The antibody Fv in this study covered a patch of pig macrophage migration inhibitory factor formed by two helices and the loops around them. The surface mixes exposed hydrophobic side chains with acidic and basic ones. All the complexes were modeled, so every structure and binding outcome here is a prediction rather than a measurement.

Target sequence: MPMFVVNTNVPRASVPDGFLSELTQQLVQAMGKPAQYIAVHVVPDQLMAFGGSSEPCALCSLHSIGKIGGAQNRSYSKLLCGLLAERLRISPDRIYINYYDMNAANVGWNGSTFA

Starting Fv: VH: EVKLHQSGAELVNPGASVKISCKAPGYDPTMPFTEWVKQRPGHGLEWIGEIDPVWGTTNYNEKFKDKATFTADTSSNTAYMQLSSLTSDDSAVYYCAKQRFGYWGQGTTVTVSS VL: DIELTQSPSSMYASLGERVTITCKASQDIRRWLNWFQQKPGKSPKTLIYHARLLMDGVPSRFSGSGSGQDYSLIISSLEFEDMGIYYCLQSYKSPSTFGGGTKLELK

Predicted structure:
Amino acid sequence: MPMFVVNTNVPRASVPDGFLSELTQQLVQAMGKPAQYIAVHVVPDQLMAFGGSSEPCALCSLHSIGKIGGAQNRSYSKLLCGLLAERLRISPDRIYINYYDMNAANVGWNGSTFA
Amino acid sequence: EVKLHQSGAELVNPGASVKISCKAPGYDPTMPFTEWVKQRPGHGLEWIGEIDPVWGTTNYNEKFKDKATFTADTSSNTAYMQLSSLTSDDSAVYYCAKQRFGYWGQGTTVTVSS
Amino acid sequence: DIELTQSPSSMYASLGERVTITCKASQDIRRWLNWFQQKPGKSPKTLIYHARLLMDGVPSRFSGSGSGQDYSLIISSLEFEDMGIYYCLQSYKSPSTFGGGTKLELK
Repeated sequence: MPMFVVNTNVPRASVPDGFLSELTQQLVQAMGKPAQYIAVHVVPDQLMAFGGSSEPCALCSLHSIGKIGGAQNRSYSKLLCGLLAERLRISPDRIYINYYDMNAANVGWNGSTFA
Repeated sequence: EVKLHQSGAELVNPGASVKISCKAPGYDPTMPFTEWVKQRPGHGLEWIGEIDPVWGTTNYNEKFKDKATFTADTSSNTAYMQLSSLTSDDSAVYYCAKQRFGYWGQGTTVTVSS
Repeated sequence: DIELTQSPSSMYASLGERVTITCKASQDIRRWLNWFQQKPGKSPKTLIYHARLLMDGVPSRFSGSGSGQDYSLIISSLEFEDMGIYYCLQSYKSPSTFGGGTKLELK
């Protein structure tokens, strides 16, 4: 059930074709979760500031049932900040990623929960 | 730390071609492009272009578009630059770089004989 | 093409001195600027990426600052090993371009 959301002020035209597929594939490898259960959402063109500046930035969340923890999150931060820097040209020091370890009872899918 | 290994020095005749390799330890999706740079005394450093073999993207500096051709072998994590129709102006040290010039290869000296 | 103008083109400085090298871009490059050092006969070594971020293994006496069009490399206390030529480069827009270099020599 990984859900990765990127909110950014980067224009839609600057998001390369294939970026969603790349994020999905990299999350499969980093988290060991099947691609069919991974959702990625890139939200461009947003009114945002980071440190009082409107330069490119991103506010992100990664929700997962398990696979969230100190060492794992440091590894995810390196990967995801690197991809956002390379593909969207967002400086890594202008990216926040919140990590959420979800209880399976609090995640709905296919008319039920994962509990 | 990324270690880039380039092929050795080349001494070539005018009009010939040369192919320089740049081997990386592995593919890193956060550093997909291999950059190529020319350095000559009195001419500074010049960006030749770049290749991302996984996305199939090449970008050439217009100045070098008819001089350089980029290829790559993803199975060996090796990028290549071919320089064609060599003249004395092509005598230089050529570098590869990764992570948008965060890491540099050791350089390959090309000398075009007169 | 984005031009990068480095100042000074060369300088002499004493050990322990604070050294500042500047790089001015012809347009806003949004901190996509690297600083690298090159010693004679050696390959480039990047010190600073994205204007302000230190590469792993680079001494903390090196720092970068700036935004927009105006950037600086600062060596807080010059050491003997810091001699060489310093370059800025931008990777904001194609073609990537380089400054002309600053040769740093000891007095």

Numbering runs sequentially along each chain. Antibody residues are marked VH or VL, and each candidate was compared with its parent, the best design up to that point.

## Candidate 1

VH Pro32Ser/Trp55Tyr was predicted to impair binding severely. In the parent, VH Pro32 in CDR-H1 lay against the target's helical Glu86 and Arg87, while VH Trp55 in CDR-H2 covered target Pro16, Gly18, Glu22 and Arg87. The candidate had no reliable pose. Both replacements reduced nonpolar surface near Arg87, but this result could not separate their effects.

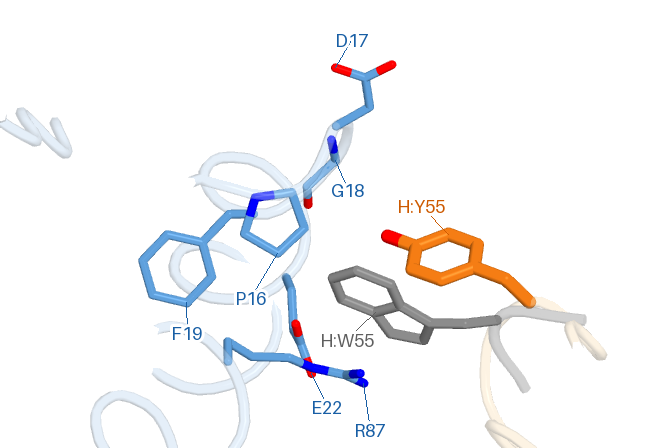
VH Trp55Tyr near target Pro16, Glu22 and Arg87, with the old side chain in gray, the new one in orange and target residues in blue. Throughout, dashed lines are the polar contacts of just the one model drawn; only those that persist from model to model count as bonds in the text.

## Candidate 2

With VH Pro29Ile/Arg100Lys, predicted binding was greatly impaired. VH Pro29 had rested on target Gln26 and Leu83, and VH Arg100 in CDR-H3 had formed a salt bridge with target Glu86. No dependable complex emerged. Isoleucine lacks proline's backbone constraint, and lysine keeps arginine's charge without its flat hydrogen-bonding group, so either could have mattered.

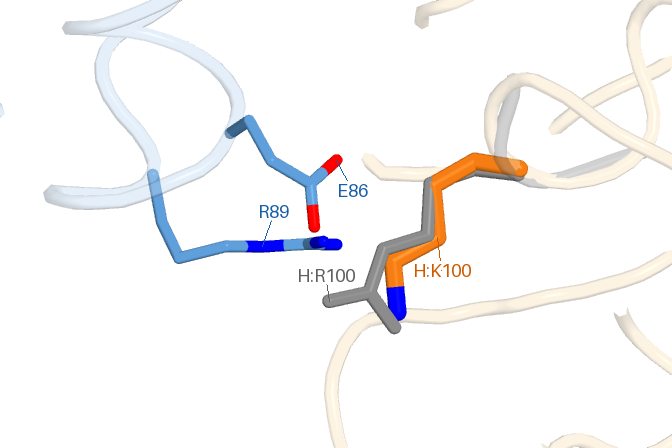
VH Arg100Lys, overlaid on the parent's pose, with target Glu86 and Arg89.

## Candidate 3

VH Tyr27Lys with VL Arg30Asp was predicted to be highly damaging. The original residues had only grazed the target, VH Tyr27 at Arg87 and VL Arg30 at Pro56, and the candidate's placement was uncertain. Repulsion is one possible reason, since lysine could have approached target Arg87, and aspartate target Glu55.

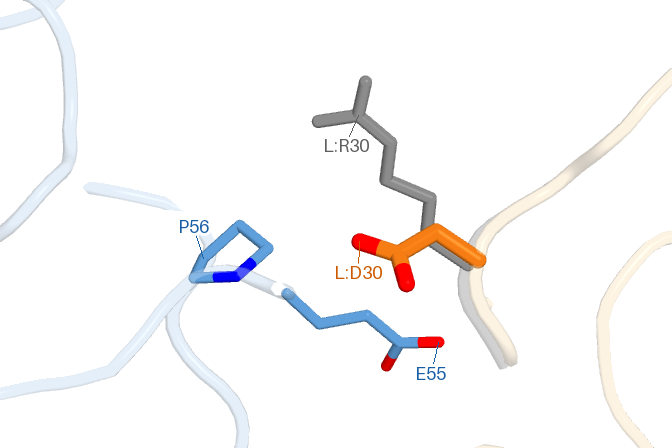
VL Arg30Asp, overlaid on the parent's pose, with target Glu55 and Pro56.

## Candidate 4

VH Pro32Leu/Trp55Tyr was predicted to be tolerated, and the parent was retained. VH Tyr55 stayed against target Pro16 and Arg87 and hydrogen-bonded to Glu22, while VH Leu32 made only light contact. VH Arg100 exchanged its salt bridge for a hydrogen bond to the target's Glu86 backbone. This candidate differed from the first only in having leucine instead of serine, suggesting that VH position 32 needed nonpolar bulk.

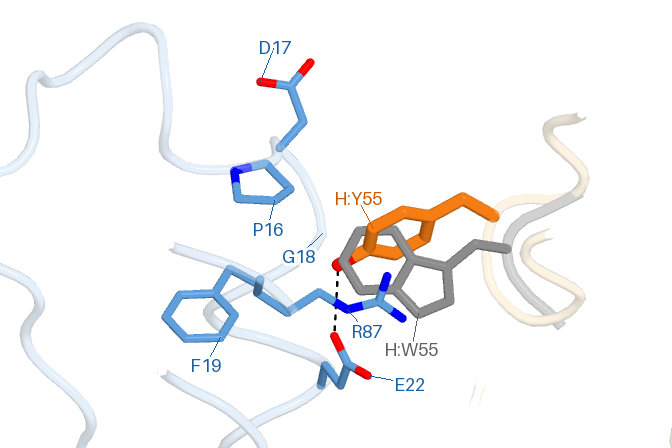
VH Trp55Tyr with target Pro16, Gly18, Glu22 and Arg87.

## Candidate 5

The model predicted that VH Tyr27Arg/Pro29Ala would sharply impair binding. It found no trustworthy pose to replace the one in which VH Pro29 met target Gln26 and Leu83. As in earlier candidates, a positive charge near target Arg87 or the loss of a rigid proline may have been responsible.

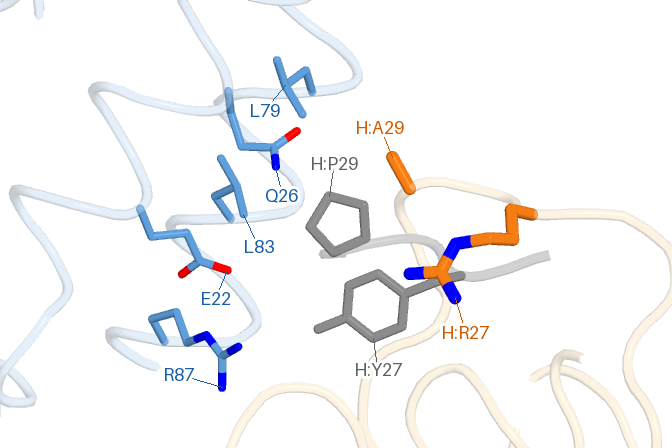
VH Tyr27Arg/Pro29Ala, overlaid on the parent's pose, with target Gln26, Leu79, Leu83 and Arg87.

## Candidate 6

VH Arg100Tyr, made alone, was predicted to be very damaging. The arginine had paired with target Glu86 despite the like charge of nearby Arg89. Tyrosine could not form that salt bridge, and the complex was no longer modeled convincingly. Arginine's reach and polar tip probably outweighed any repulsion.

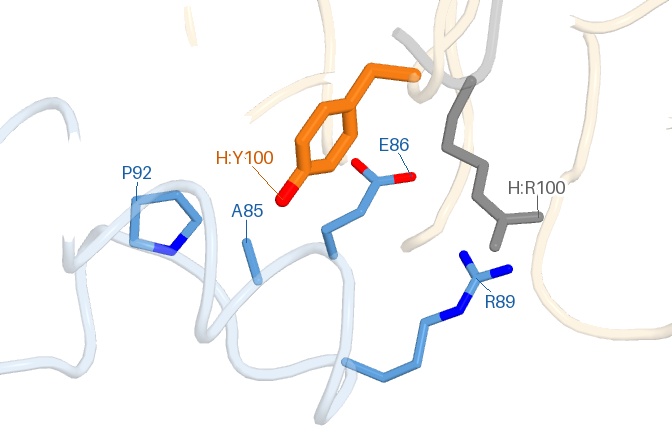
VH Arg100Tyr with target Ala85, Glu86, Arg89 and Pro92.

## Candidate 7

For VH Thr30Asn/Arg100Leu, the prediction was a major impairment of binding. VH Thr30 had sat against the helix at target Leu79 and Gly82, and leucine offered no substitute for the charge VH Arg100 presented to target Glu86. Without a credible pose, the two effects could not be disentangled.

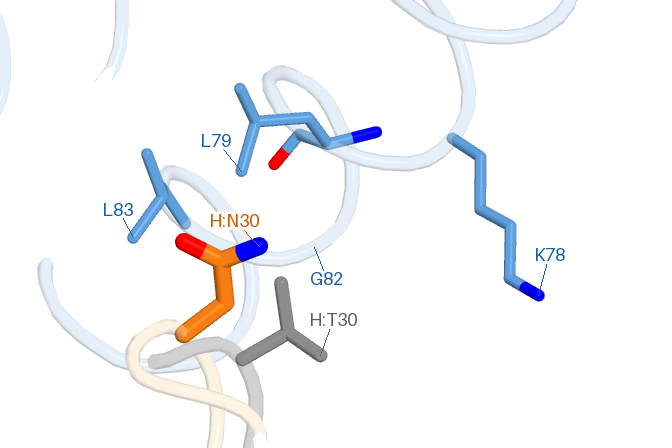
VH Thr30Asn, overlaid on the parent's pose, with target Lys78, Leu79, Gly82 and Leu83.

## Candidate 8

VL Trp32Ile/Ser91Gln was predicted to impair binding drastically. VL Trp32 in CDR-L1 had covered target Ala85, Arg89 and Ile90, while VL Ser91 in CDR-L3 hydrogen-bonded to Arg89 through backbone and side chain. The candidate's position was unresolved. Removing a broad ring and lengthening a small polar residue may each have spoiled the fit around that arginine.

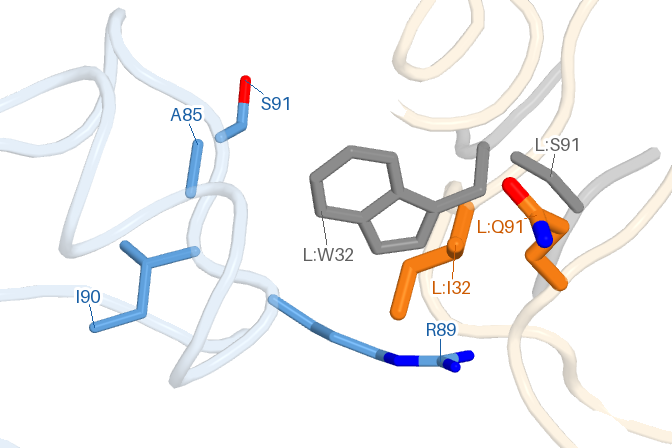
VL Trp32Ile/Ser91Gln with target Ala85, Arg89, Ile90 and Ser91.

## Candidate 9

A large impairment of binding was predicted for VH Thr30Ala/Trp55Glu, which yielded no reliable complex. Alanine offered less surface to target Leu79. Glutamate removed the ring covering target Pro16 and could have brought a negative charge close to Glu22. Either might explain the outcome.

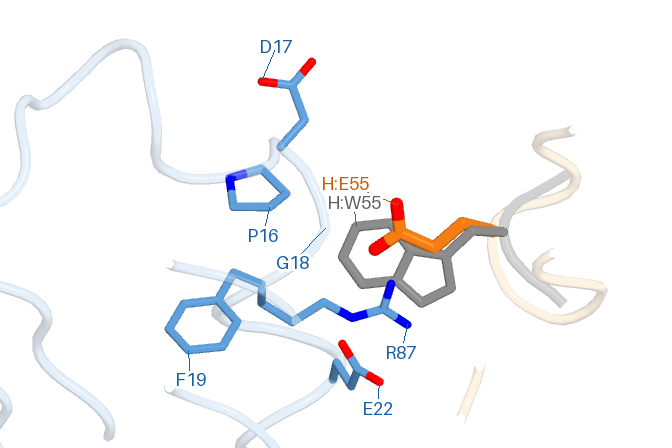
VH Trp55Glu with target Pro16, Gly18, Glu22 and Arg87.

## Candidate 10

On its own, VH Thr30Asn was predicted to be severely damaging, and again no pose was dependable. Threonine's compact, branched side chain probably suited target Leu79 and Gly82 better than a polar amide did. Because this replacement was sufficient, candidate 7 revealed little about VH Arg100Leu.

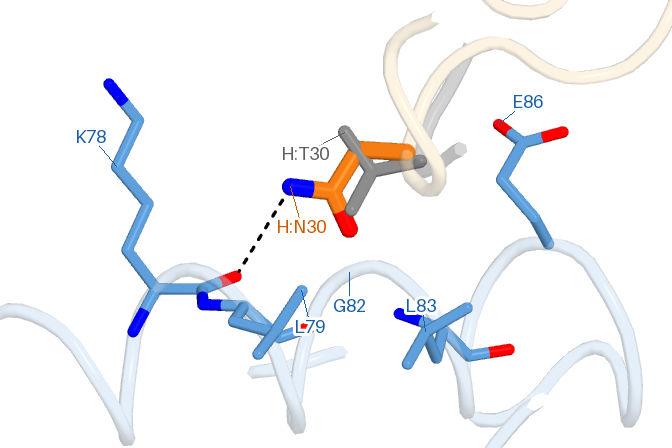
VH Thr30Asn with target Lys78, Leu79, Gly82 and Leu83.

## Candidate 11

VL His50Tyr in CDR-L2 was predicted to be tolerated, with no gain over the parent, and was not kept. Tyrosine still leaned on target Ser91 but lost histidine's hydrogen bond to it. The salt bridge with target Asp93 passed from VL Arg31 to VL Arg52, suggesting that this loop could accept different partners.

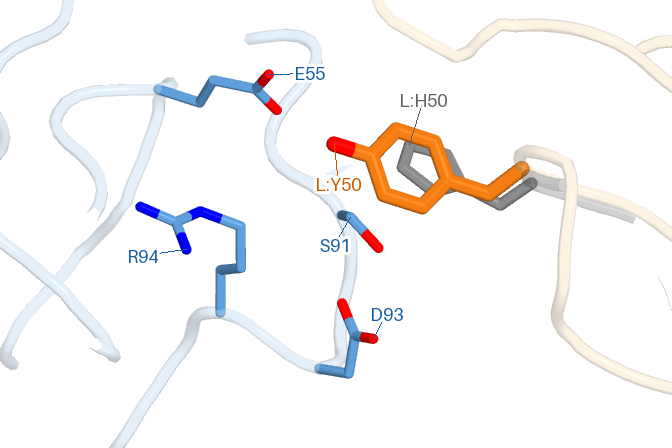
VL His50Tyr with target Glu55, Ser91, Asp93 and Arg94.

## Candidate 12

Combining VH Tyr27Phe with VL Ser91Ala was predicted to impair binding profoundly, and the Fv could not be placed with confidence. Each replacement removed a hydroxyl. VL Ser91 had hydrogen-bonded to target Arg89, whereas VH Tyr27 merely brushed Arg87, which made the serine the likelier, though unproven, cause.

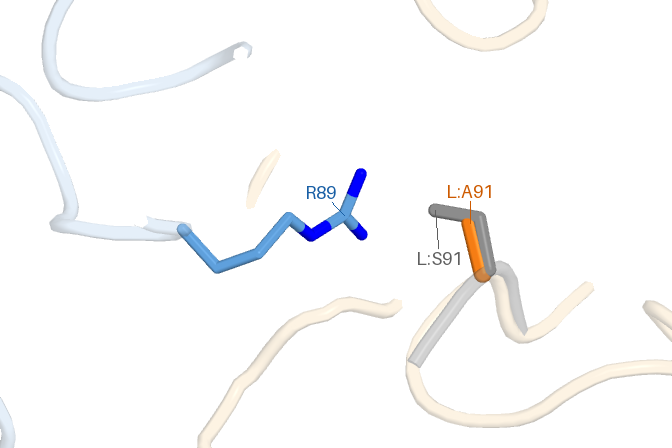
VL Ser91Ala, overlaid on the parent's pose, with target Arg89.

## Candidate 13

VH Gln99Lys was predicted to improve binding, and this candidate became the parent. Neither side chain at this CDR-H3 position touched the target consistently, so contacts did not explain the gain. An indirect effect on the loop carrying VH Arg100 was possible.

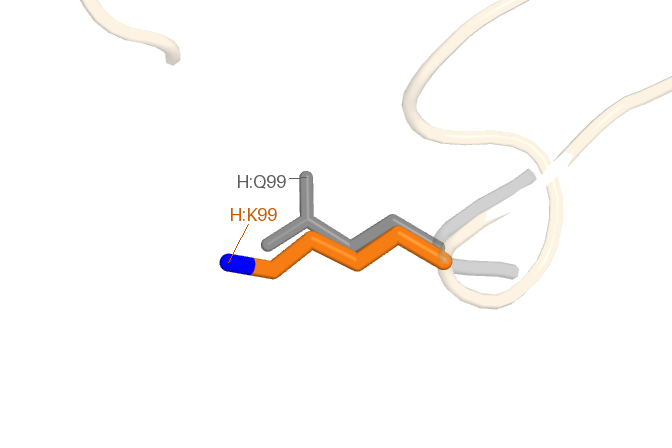
VH Gln99Lys, with no target residue close enough to be drawn.

## Candidate 14

In the new parent, VL His50Tyr left predicted binding essentially unchanged and was not adopted. As before, the ring stayed against target Ser91 while the hydrogen bond disappeared, suggesting that this bond was dispensable.

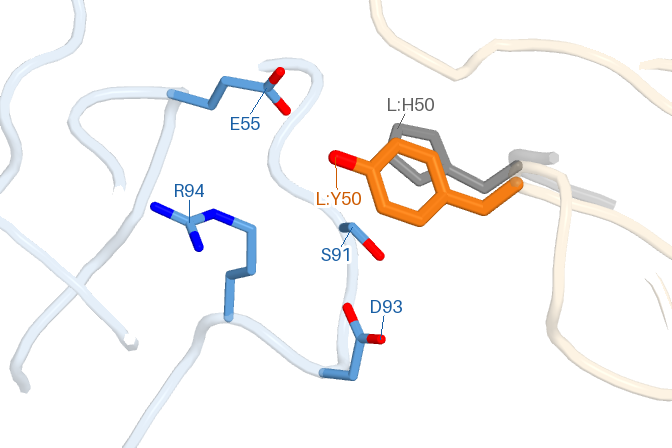
VL His50Tyr with target Glu55, Ser91, Asp93 and Arg94.

## Candidate 15

VH Trp55Tyr with VL His50Tyr was predicted to be advantageous, and both were carried forward. VH Tyr55 gave up tryptophan's contact with target Phe19, kept those with Pro16, Gly18, Glu22 and Arg87, and added a hydrogen bond to Glu22. VL Tyr50 only skimmed target Ser91.

Elsewhere, VH Pro29 reached target Leu79, VH Arg100 gained contact with target Arg89 and the Glu86 backbone, and VL Arg31 no longer lay near the like charge of target Arg94. Comparison with candidate 14 pointed to VH Trp55Tyr, perhaps through its hydroxyl. That benefit may depend on context, since it was not evident in either candidate that also replaced VH Pro32.

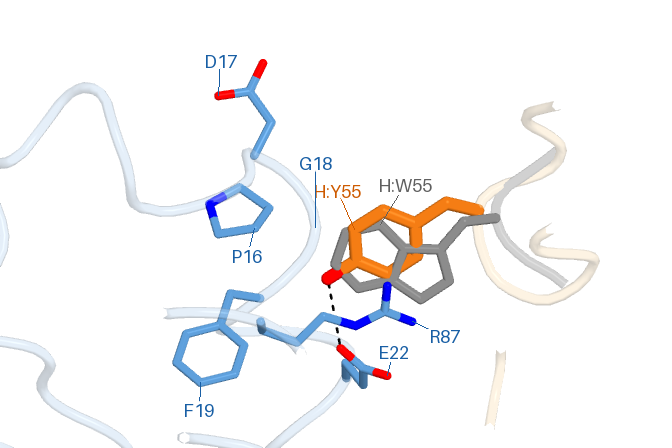
VH Trp55Tyr with target Pro16, Gly18, Phe19, Glu22 and Arg87.

## Candidate 16

Binding was predicted to improve with VH Tyr27Asn and VL Arg31Tyr, making this candidate the parent. VH Tyr27 had lightly touched target Gln26, and asparagine made no lasting contact. VL Tyr31 lay against target Glu55, where arginine had formed a salt bridge. In the resulting complex, neighboring VL Arg30 supplied that bridge, so the tyrosine may have added surface without sacrificing the charge pair. Neither replacement was tested alone.

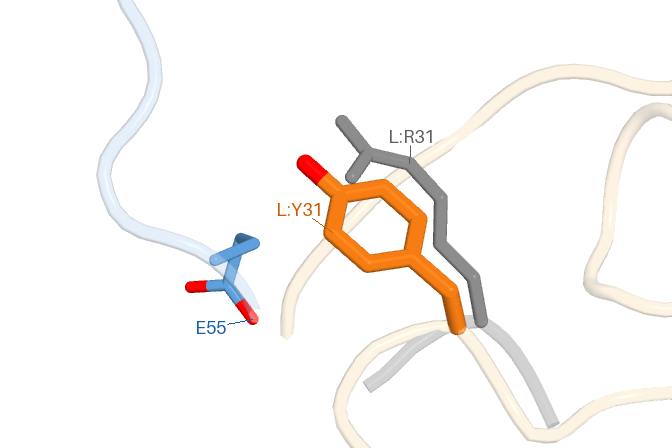
VL Arg31Tyr with target Glu55.

## Candidate 17

VH Phe33Trp was predicted to impair binding, so the parent was retained. Both rings made only marginal contact with target Glu86 and Arg87, leaving the decline unexplained by contacts. The larger ring may have crowded the surrounding antibody loops.

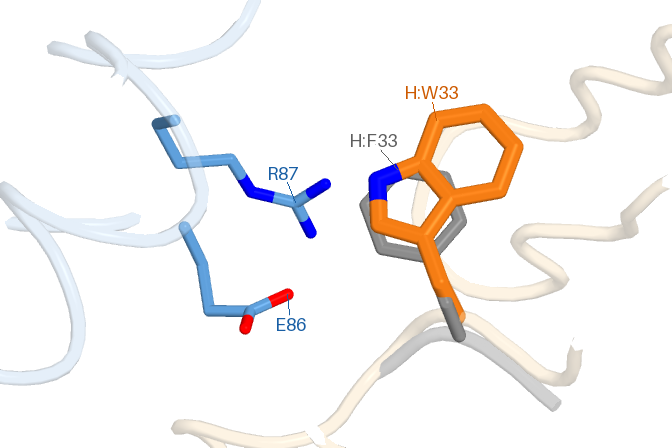
VH Phe33Trp with target Glu86 and Arg87.

## What the target wants

The best design was candidate 16, carrying VH Tyr27Asn/Trp55Tyr/Gln99Lys and VL Arg31Tyr/His50Tyr. It was predicted to bind far better than the starting Fv, although its interface was modeled with only moderate confidence.

Final Fv: VH: EVKLHQSGAELVNPGASVKISCKAPGNDPTMPFTEWVKQRPGHGLEWIGEIDPVYGTTNYNEKFKDKATFTADTSSNTAYMQLSSLTSDDSAVYYCAKKRFGYWGQGTTVTVSS VL: DIELTQSPSSMYASLGERVTITCKASQDIRYWLNWFQQKPGKSPKTLIYYARLLMDGVPSRFSGSGSGQDYSLIISSLEFEDMGIYYCLQSYKSPSTFGGGTKLELK

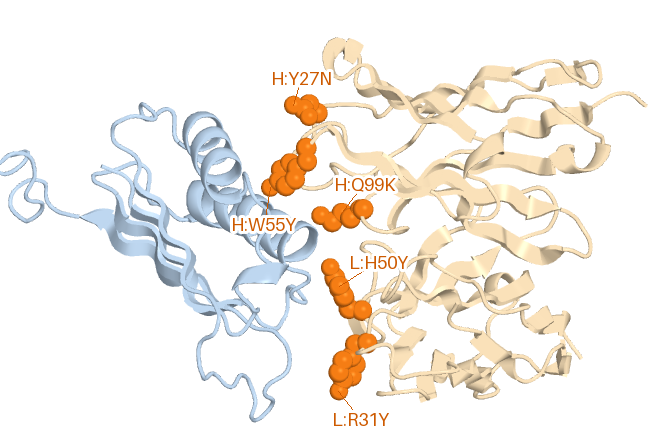
The final complex, with the target in pale blue, the Fv in pale orange and side chains that differ from the start as orange spheres.

Along the target's helices, the predictions favored close-fitting side chains: VH Pro29 against Gln26 and Leu79, VH Thr30 against Leu79 and Gly82, and a nonpolar residue at VH position 32 beside Glu86 and Arg87. They also favored VH Tyr55, which covered target Pro16 while hydrogen-bonding to Glu22, and lysine at VH position 99, for reasons that remained unclear.

The target's charged residues had complementary partners in the best model. VH Arg100 paired with Glu86, VH Asp52 with Arg87, VL Arg30 with Glu55 and VL Arg52 with Asp93, although the VH Asp52 and VL Arg52 pairings were never tested by replacement. Target Arg89 was held by the ring of VL Trp32 and the hydrogen bonds of VL Ser91. Tyrosine was accommodated at VL positions 31 and 50.

The predictions argued most directly against VH Thr30Asn, VH Arg100Tyr and VH Phe33Trp, and against serine at VH position 32. On weaker evidence from paired replacements, they also favored keeping VH Pro29, VL Trp32 and VL Ser91, and avoiding positive charge at VH position 27 or negative charge at VH position 55 and VL position 30.